# Reading mutations in a minibinder against a Hymenobacter STAS/SEC14 domain protein

How does a small helical protein grip a surface where greasy side chains sit among charged ones? This site, on a STAS/SEC14 domain-containing protein from Hymenobacter, mixes exposed leucines with acidic residues and arginines. A binder must cover the hydrophobic parts without stranding polar groups away from water.

Target sequence: MAFLPPHPYAVHYQTQPPLLRGLVLRPLLTLEFTEACEMLLAMAQRYQCSYWLLDGRANESTRPTDVYQWLVKEFLPQVPRALKQIPHVAFVAQASFWDALQTRSYPLSNPALAAPAFHIGWFTEDDDAEAWLNLSRSTPNLVFQ

Starting binder, 76 residues: MPSPEDIRYHKALVAIERLPEDERERSIRALVEGKAAARRAGGPDAGFAFKRRRSIDLLDELERRDRRTGRRPPRR

The two are predicted to dock like this:
Amino acid sequence: MAFLPPHPYAVHYQTQPPLLRGLVLRPLLTLEFTEACEMLLAMAQRYQCSYWLLDGRANESTRPTDVYQWLVKEFLPQVPRALKQIPHVAFVAQASFWDALQTRSYPLSNPALAAPAFHIGWFTEDDDAEAWLNLSRSTPNLVFQ
Amino acid sequence: MPSPEDIRYHKALVAIERLPEDERERSIRALVEGKAAARRAGGPDAGFAFKRRRSIDLLDELERRDRRTGRRPPRR
Repeated sequence: MAFLPPHPYAVHYQTQPPLLRGLVLRPLLTLEFTEACEMLLAMAQRYQCSYWLLDGRANESTRPTDVYQWLVKEFLPQVPRALKQIPHVAFVAQASFWDALQTRSYPLSNPALAAPAFHIGWFTEDDDAEAWLNLSRSTPNLVFQ
Repeated sequence: MPSPEDIRYHKALVAIERLPEDERERSIRALVEGKAAARRAGGPDAGFAFKRRRSIDLLDELERRDRRTGRRPPRR
């Protein structure tokens, strides 16, 4: 689908190990952000992939307040409908983004949900994010494998 | 190659982003809520069609408003 002139993001599915990779290529417009979220979930549902690495380091102009209510009220409930397990989402952003986020509390939770929509890890480097996802795959509690 | 409608849709998203804060928040909320309602009623294609059409209609209205007022940005 090519509705967007220059694509502001790329999403691909890696098979070995299974991983959904998202990369922001330029700062997203607010309504491009919501479309990127929906595309990620559609791809995750298509491949039943519960391990996401999202590199948002290029997205300097995110305005969380503009889309926060949509994220919490509309997007989060779609995740358990689309996936059979809670995904692990490693989010990569610049250190300055994390510093700014700590001065604003934007919990990604919805009290109407019985469990969190995803498990989030926060990173500044791809390698750390990927290591966290690999550790998450190798849970010591797997009984029947 | 993007279609003329694809180009128009992107222009609409840019125009919405540049609205004064209060108007921008209302417009974004209306678009995302309307898309969700259309998706529930007619499936994902209906949702995308609603957002696309409504965004372009908003751009048309903003351009008519700008012609009447000249060069002022939309108010907040």

Nothing here is measured in a lab: every structure and outcome is a computed prediction.

Each mutant is compared with the parent, the best design so far. Residues belong to the binder unless marked "target".

## E17R/E25D/I28M

E17, in helix 1, rests on target L29 and T30 and hydrogen-bonds to the latter's side chain and backbone. In helix 2, E25 lies near the like-charged target D66, and I28 packs against target T30, L31 and D66. How does this mutant bind compared with the parent?

Result: Far more weakly, by prediction, with no reliable pose. Arginine cannot accept hydrogen bonds as glutamate does, a plausible cause, though the other mutations may contribute.

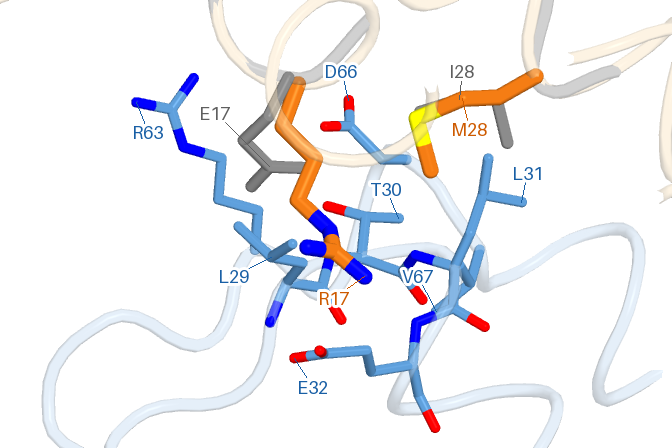
E17R and I28M overlaid on the parent's pose near target T30 and L31, with old side chains gray, new ones orange and target residues blue. In every panel, a dashed line is a polar contact in that particular model; the discussion ignores those that don't recur across predictions.

## H10N/L31F/R52L

H10 grazes target R26, L29 and E32, and binder L31 grazes target L31. R52, in helix 3, has no lasting contact. Help, hindrance or neither?

Result: Neither, in the prediction. N10 reaches target L4 and F31 meets target L31, but the pose shifts, and I16 and K51 lose target L31. Gains and losses may cancel.

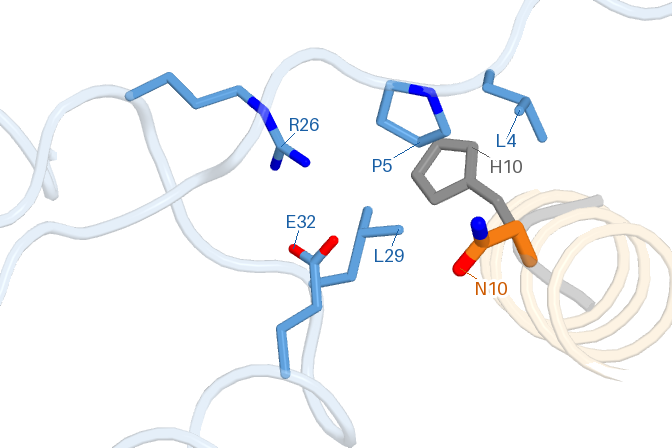
H10N with target L4, R26 and L29.

## D6N/E25Q/A36R

D6 has no steady partner, E25 sits near target D66, and A36 brushes target E74. Does the mutant bind more or less avidly?

Result: About equally, as modelled. Q25 removes a like-charge pairing and R36 forms a salt bridge with target E74. Perhaps water screens these charges too well for them to matter.

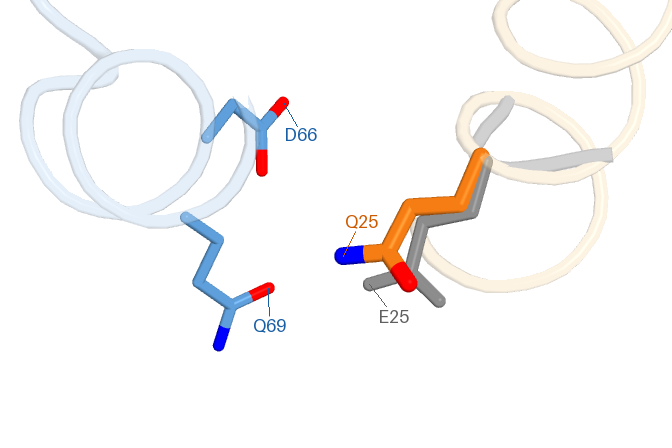
E25Q by target D66 and Q69, with the parent overlaid on the mutant's pose.

## L13I/I28T

L13 and I28 both press on target L31, from helices 1 and 2. Is this mutant a weaker binder?

Result: Yes, it is predicted to be far weaker, and no trustworthy pose emerges. Isoleucine branches nearer the backbone and threonine is smaller and polar, so either could spoil the fit around that leucine.

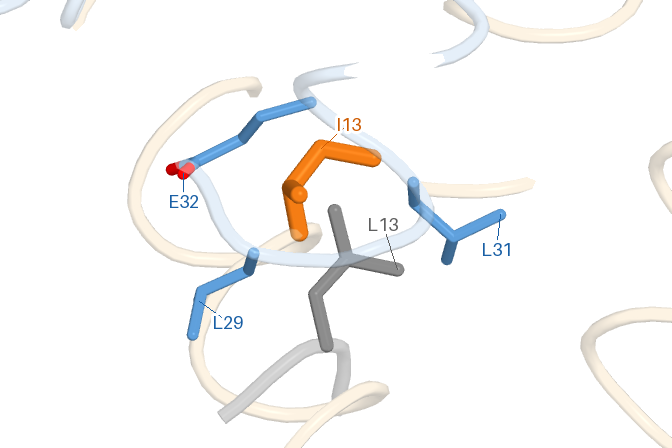
L13I with target L29, L31 and E32.

## D6L/Y9R/A36L

Y9, in helix 1, hydrogen-bonds to target E35, while D6 and A36 make little contact. What are these mutations likely to do to binding?

Result: Likely diminish it, and the pose becomes uncertain. Arginine could in principle pair with target E35, so tyrosine's shape may matter, but the added leucines cannot be cleared.

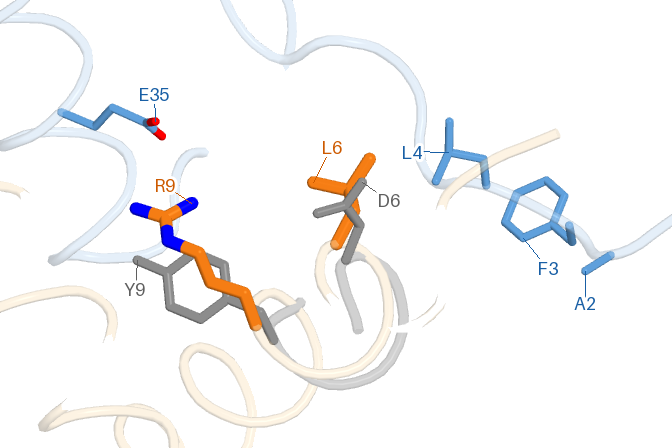
Y9R and D6L with target F3, L4 and E35.

## E17R/L31V

E17 hydrogen-bonds to target T30, and binder L31 only skims target L31. What would you expect to happen to binding strength?

Result: It probably falls sharply, and the model finds no dependable pose. E17R recurs in different company, which casts suspicion on losing the glutamate.

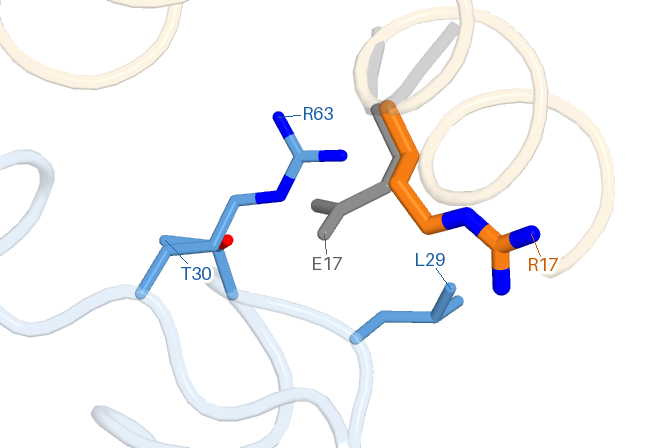
E17R overlaid on the parent's pose by target L29, T30 and R63.

## D6Y/E17K

D6 has no regular partner, whereas E17 holds target T30. How does binding compare with the parent's?

Result: It is computed to be much weaker, with no settled pose. Lysine likewise cannot accept the backbone hydrogen bond, and it may be repelled by nearby target R63.

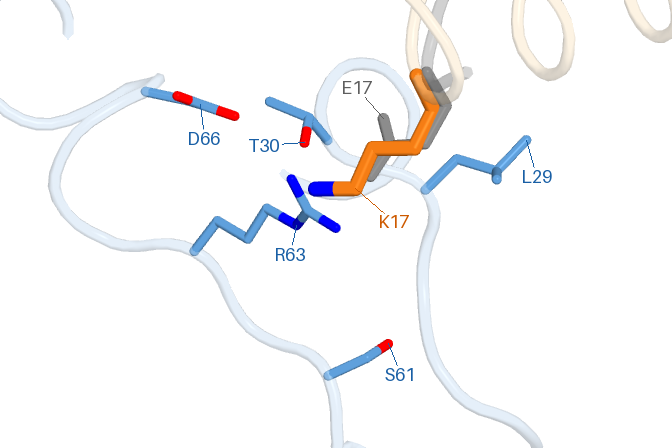
E17K overlaid on the parent's pose by target T30, R63 and D66.

## E17D/I28Q

E17 and I28 both touch target T30, and I28 also covers target L31. What is your verdict?

Result: A large predicted hindrance, leaving no credible pose. Aspartate keeps the charge but may be too short to reach. Glutamine also brings a polar group to a hydrophobic contact, so the causes are entangled.

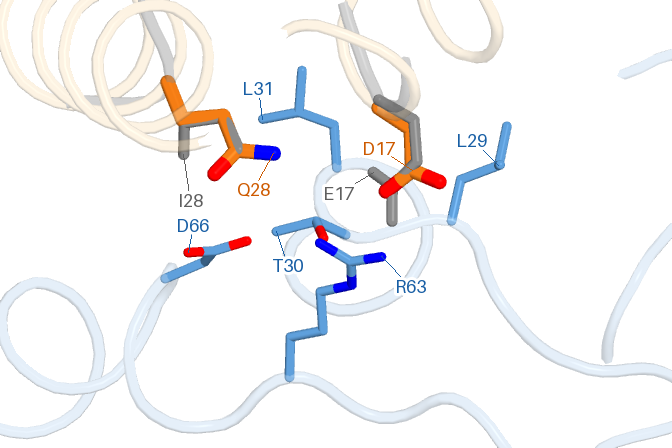
E17D and I28Q overlaid on the parent's pose by target T30 and L31.

## D6Y/E17Y/R39T

E17 engages target L29 and T30, D6 has no steady contact, and R39, in helix 2, brushes target Q78. More avid or less?

Result: Much less avid, by prediction, and the placement is unresolved. A bulky tyrosine probably cannot reproduce glutamate's hydrogen-bond geometry.

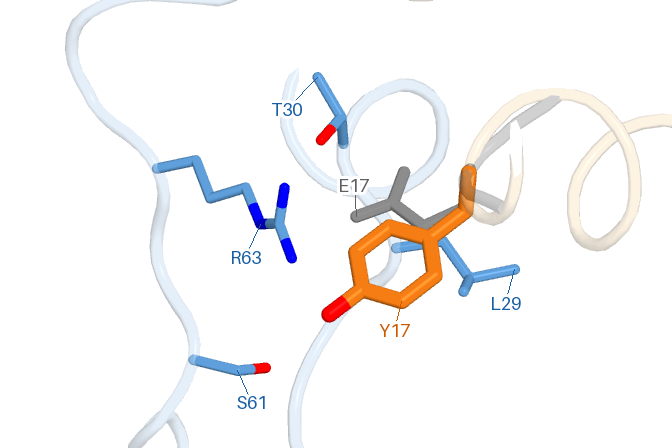
E17Y overlaid on the parent's pose by target L29, T30 and R63.

## H10T/R24Q

H10 lightly touches target R26, L29 and E32. R24, in helix 2, forms a salt bridge with target D66 but lies near the positive target R63. Do these mutations weaken binding?

Result: Yes, greatly, in the model, which gives no firm pose. The salt bridge cannot form and threonine is a poor helix former, but this mutant cannot separate the two effects.

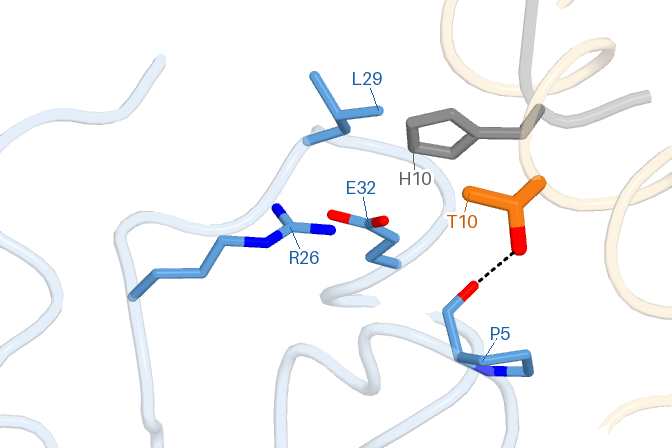
H10T with target R26, L29 and E32.

## L13A/R24Q

L13 rests on target L31, and R24 pairs with target D66. What is the likely effect on binding?

Result: Likely a large enhancement, and this mutant becomes the parent. The pose shifts: A13 nestles against target L29, L31 and E32, and Y9 packs against target L31 and E35, while I16 and K51 leave target L31. Q24 only grazes target T30. The small alanine may let helix 1 settle closer. Evidently the salt bridge at 24 is not always needed.

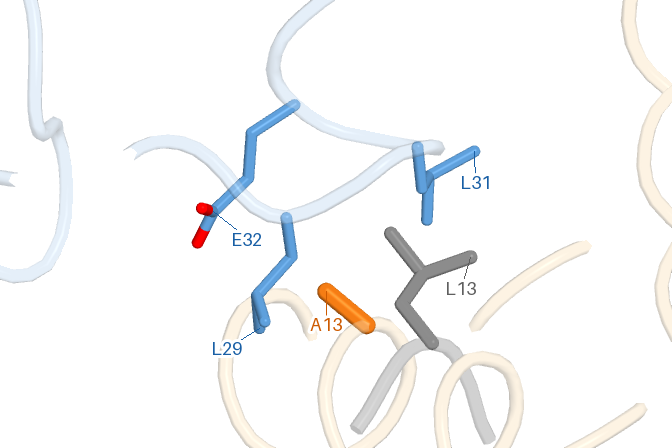
L13A with target L29, L31 and E32.

## H10F/Q24R

In this parent, H10 hydrogen-bonds to target R26 and E32, and Q24 skims target T30. What would you expect of binding?

Result: It probably strengthens, and both mutations are carried forward. F10 lies against target P5 and R26, R24 regains target D66, and E17 adds a salt bridge with target R63. Aromatic rings pair well with proline, but the restored arginine may share the credit.

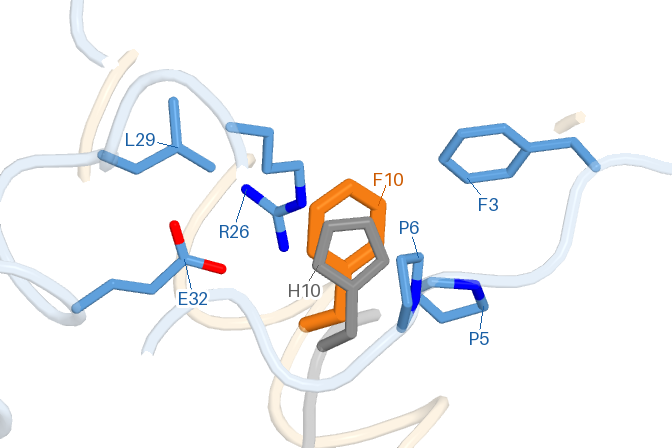
H10F with target P5, R26 and L29.

## A13N/E25D

A13 fits against target L29, L31 and E32, and E25 just reaches target D66. How does this mutant compare?

Result: It is predicted to bind far more weakly. N13 hardly touches those neighbours, D25 has no steady contact, and the shifted pose loses contacts including E17's with target R63. A polar amide probably suits the leucines poorly.

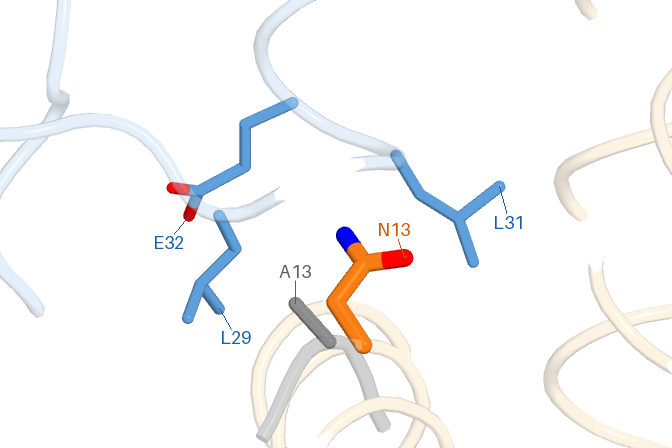
A13N with target L29, L31 and E32.

## L31R/K51S/S55P

K51, in helix 3, hydrogen-bonds to target T34 and forms a salt bridge with target E38. Binder L31 and S55 graze target L31. Help or hindrance?

Result: A severe hindrance, as computed, with no convincing pose. Serine gives up lysine's reach, proline may break helix 3, and arginine puts charge beside a leucine. Any could be responsible.

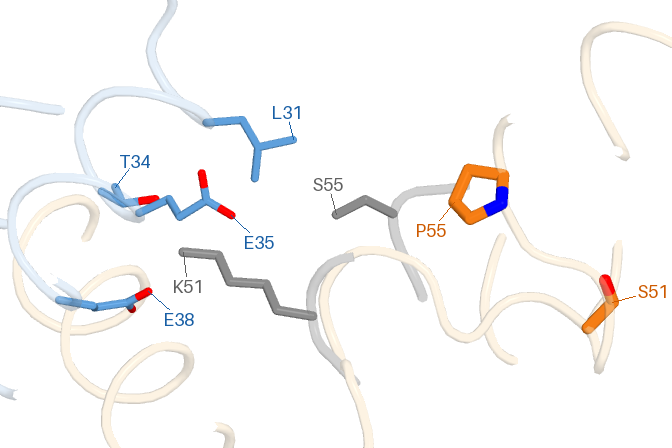
K51S and S55P overlaid on the parent's pose by target L31, T34 and E38.

## E17L/R52K

E17 rests on target L29, hydrogen-bonds to target T30 and pairs with target R63. R52 now pairs with target E35. Is binding more or less avid?

Result: Far less avid, by prediction, and the pose is undetermined. Lysine retains the charge at 52, so the likelier cause is leucine's inability to make E17's polar contacts.

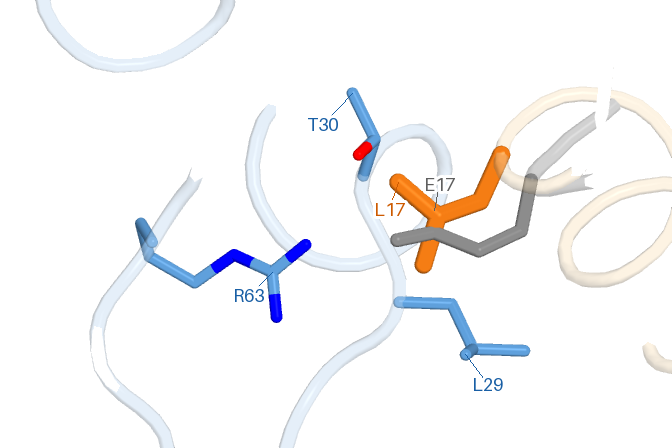
E17L overlaid on the parent's pose by target L29, T30 and R63.

## A13L/K35Q/K51L

A13 touches target L29, L31 and E32. K35, in helix 2, leans on target E38, while K51 bonds to target T34 and E38. Is the mutant a weaker binder?

Result: No, it is predicted to be stronger, and becomes the parent. L13 and I16 cover target L31, Q35 stays against target E38, and L51 packs against target E35. E21 gains a salt bridge with target R63, though Y9 and F10 lose some packing. Leucine may shield the glutamate's carbon chain more cheaply than a flexible lysine binds, but no mutation is isolated. Alanine at 13 is evidently not essential.

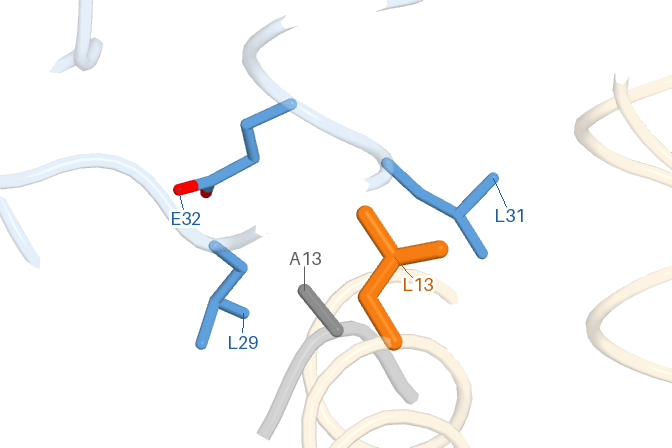
A13L with target L29, L31 and E32.

## Y9F/R24P

Y9 hydrogen-bonds to target E35. R24 now hydrogen-bonds to target T30 and lies against target R63. What is likely to happen to binding?

Result: Likely a steep decline. F9 touches target E35 but lacks the bonding hydroxyl, and P24 makes no lasting contact. The pose shifts, separating I16 from target L31 and E21 from target R63. Since glutamine is tolerated at 24 in an earlier parent, proline may act by distorting helix 2.

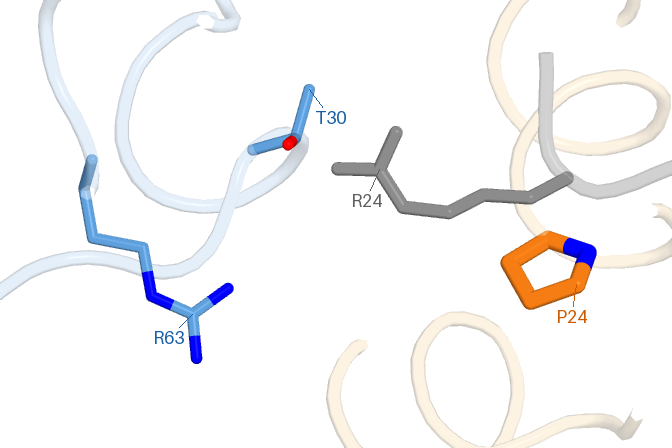
R24P with target T30 and R63.

## P2W/D6L/P44V

P2, in the opening loop, rests on target L4, which D6 brushes. P44, in helix 3, meets target A42. What do you expect of binding strength?

Result: It probably drops sharply. W2 touches target F3 and L4, and L6 and V44 keep their predecessors' contacts, yet F10 loses target L29 and E21 loses target R63. The local contacts do not explain the drop.

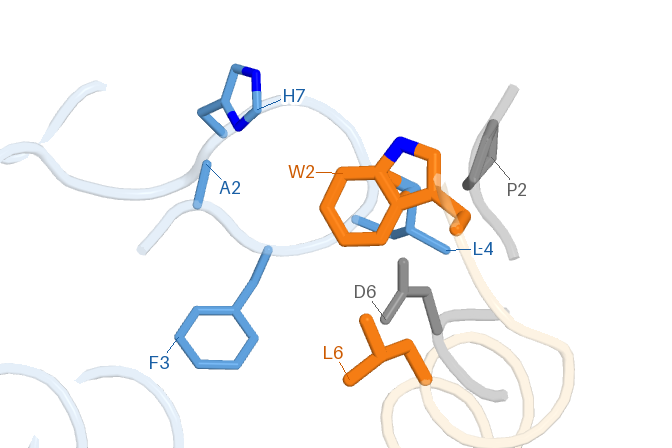
P2W and D6L with target F3, L4 and H7.

## The resulting design

The best design is the A13L/K35Q/K51L mutant. With positions 13 and 24 restored, it differs from the start by H10F/K35Q/K51L. It is predicted to bind far better than the start, with a confidently modelled interface.

Final sequence: MPSPEDIRYFKALVAIERLPEDERERSIRALVEGQAAARRAGGPDAGFAFLRRRSIDLLDELERRDRRTGRRPPRR

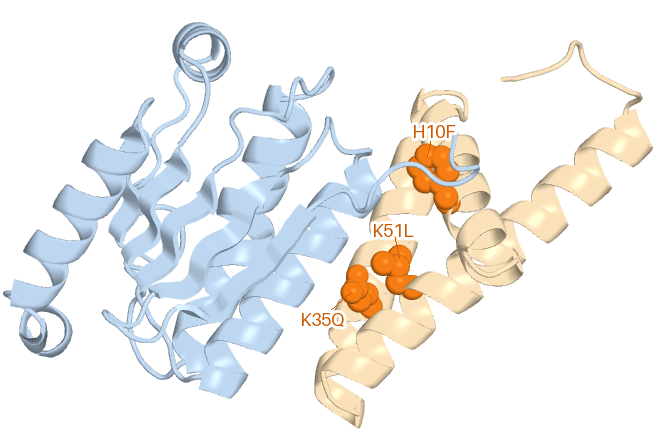
The final complex, with the target pale blue, the binder pale orange and side chains that differ from the start as orange spheres.

## What this target wants

The predictions favor a hydrophobic cover for target L31, supplied by L13, I16, I28 and binder L31, beside a glutamate at 17 that hydrogen-bonds to target T30. Every mutant replacing E17 fares far worse, although each carries other mutations. Position 13 can take alanine or leucine, depending on context.

Around this core, they favor phenylalanine at 10 against target P5 and L29, and tyrosine at 9 bonding to target E35. Hydrophobic F48 and L51 lie along the target's acidic helix, with neutral Q35 at target E38. Position 24 accepts arginine or, alongside A13, glutamine. E21, R29 and R39 supply salt bridges to target R63, E74 and E38, though an added salt bridge need not improve predicted binding.

The predictions argue against replacing E17 and, less cleanly, against polar residues at 13 or 28, proline within helices, and extra hydrophobic bulk near the binder's N-terminus.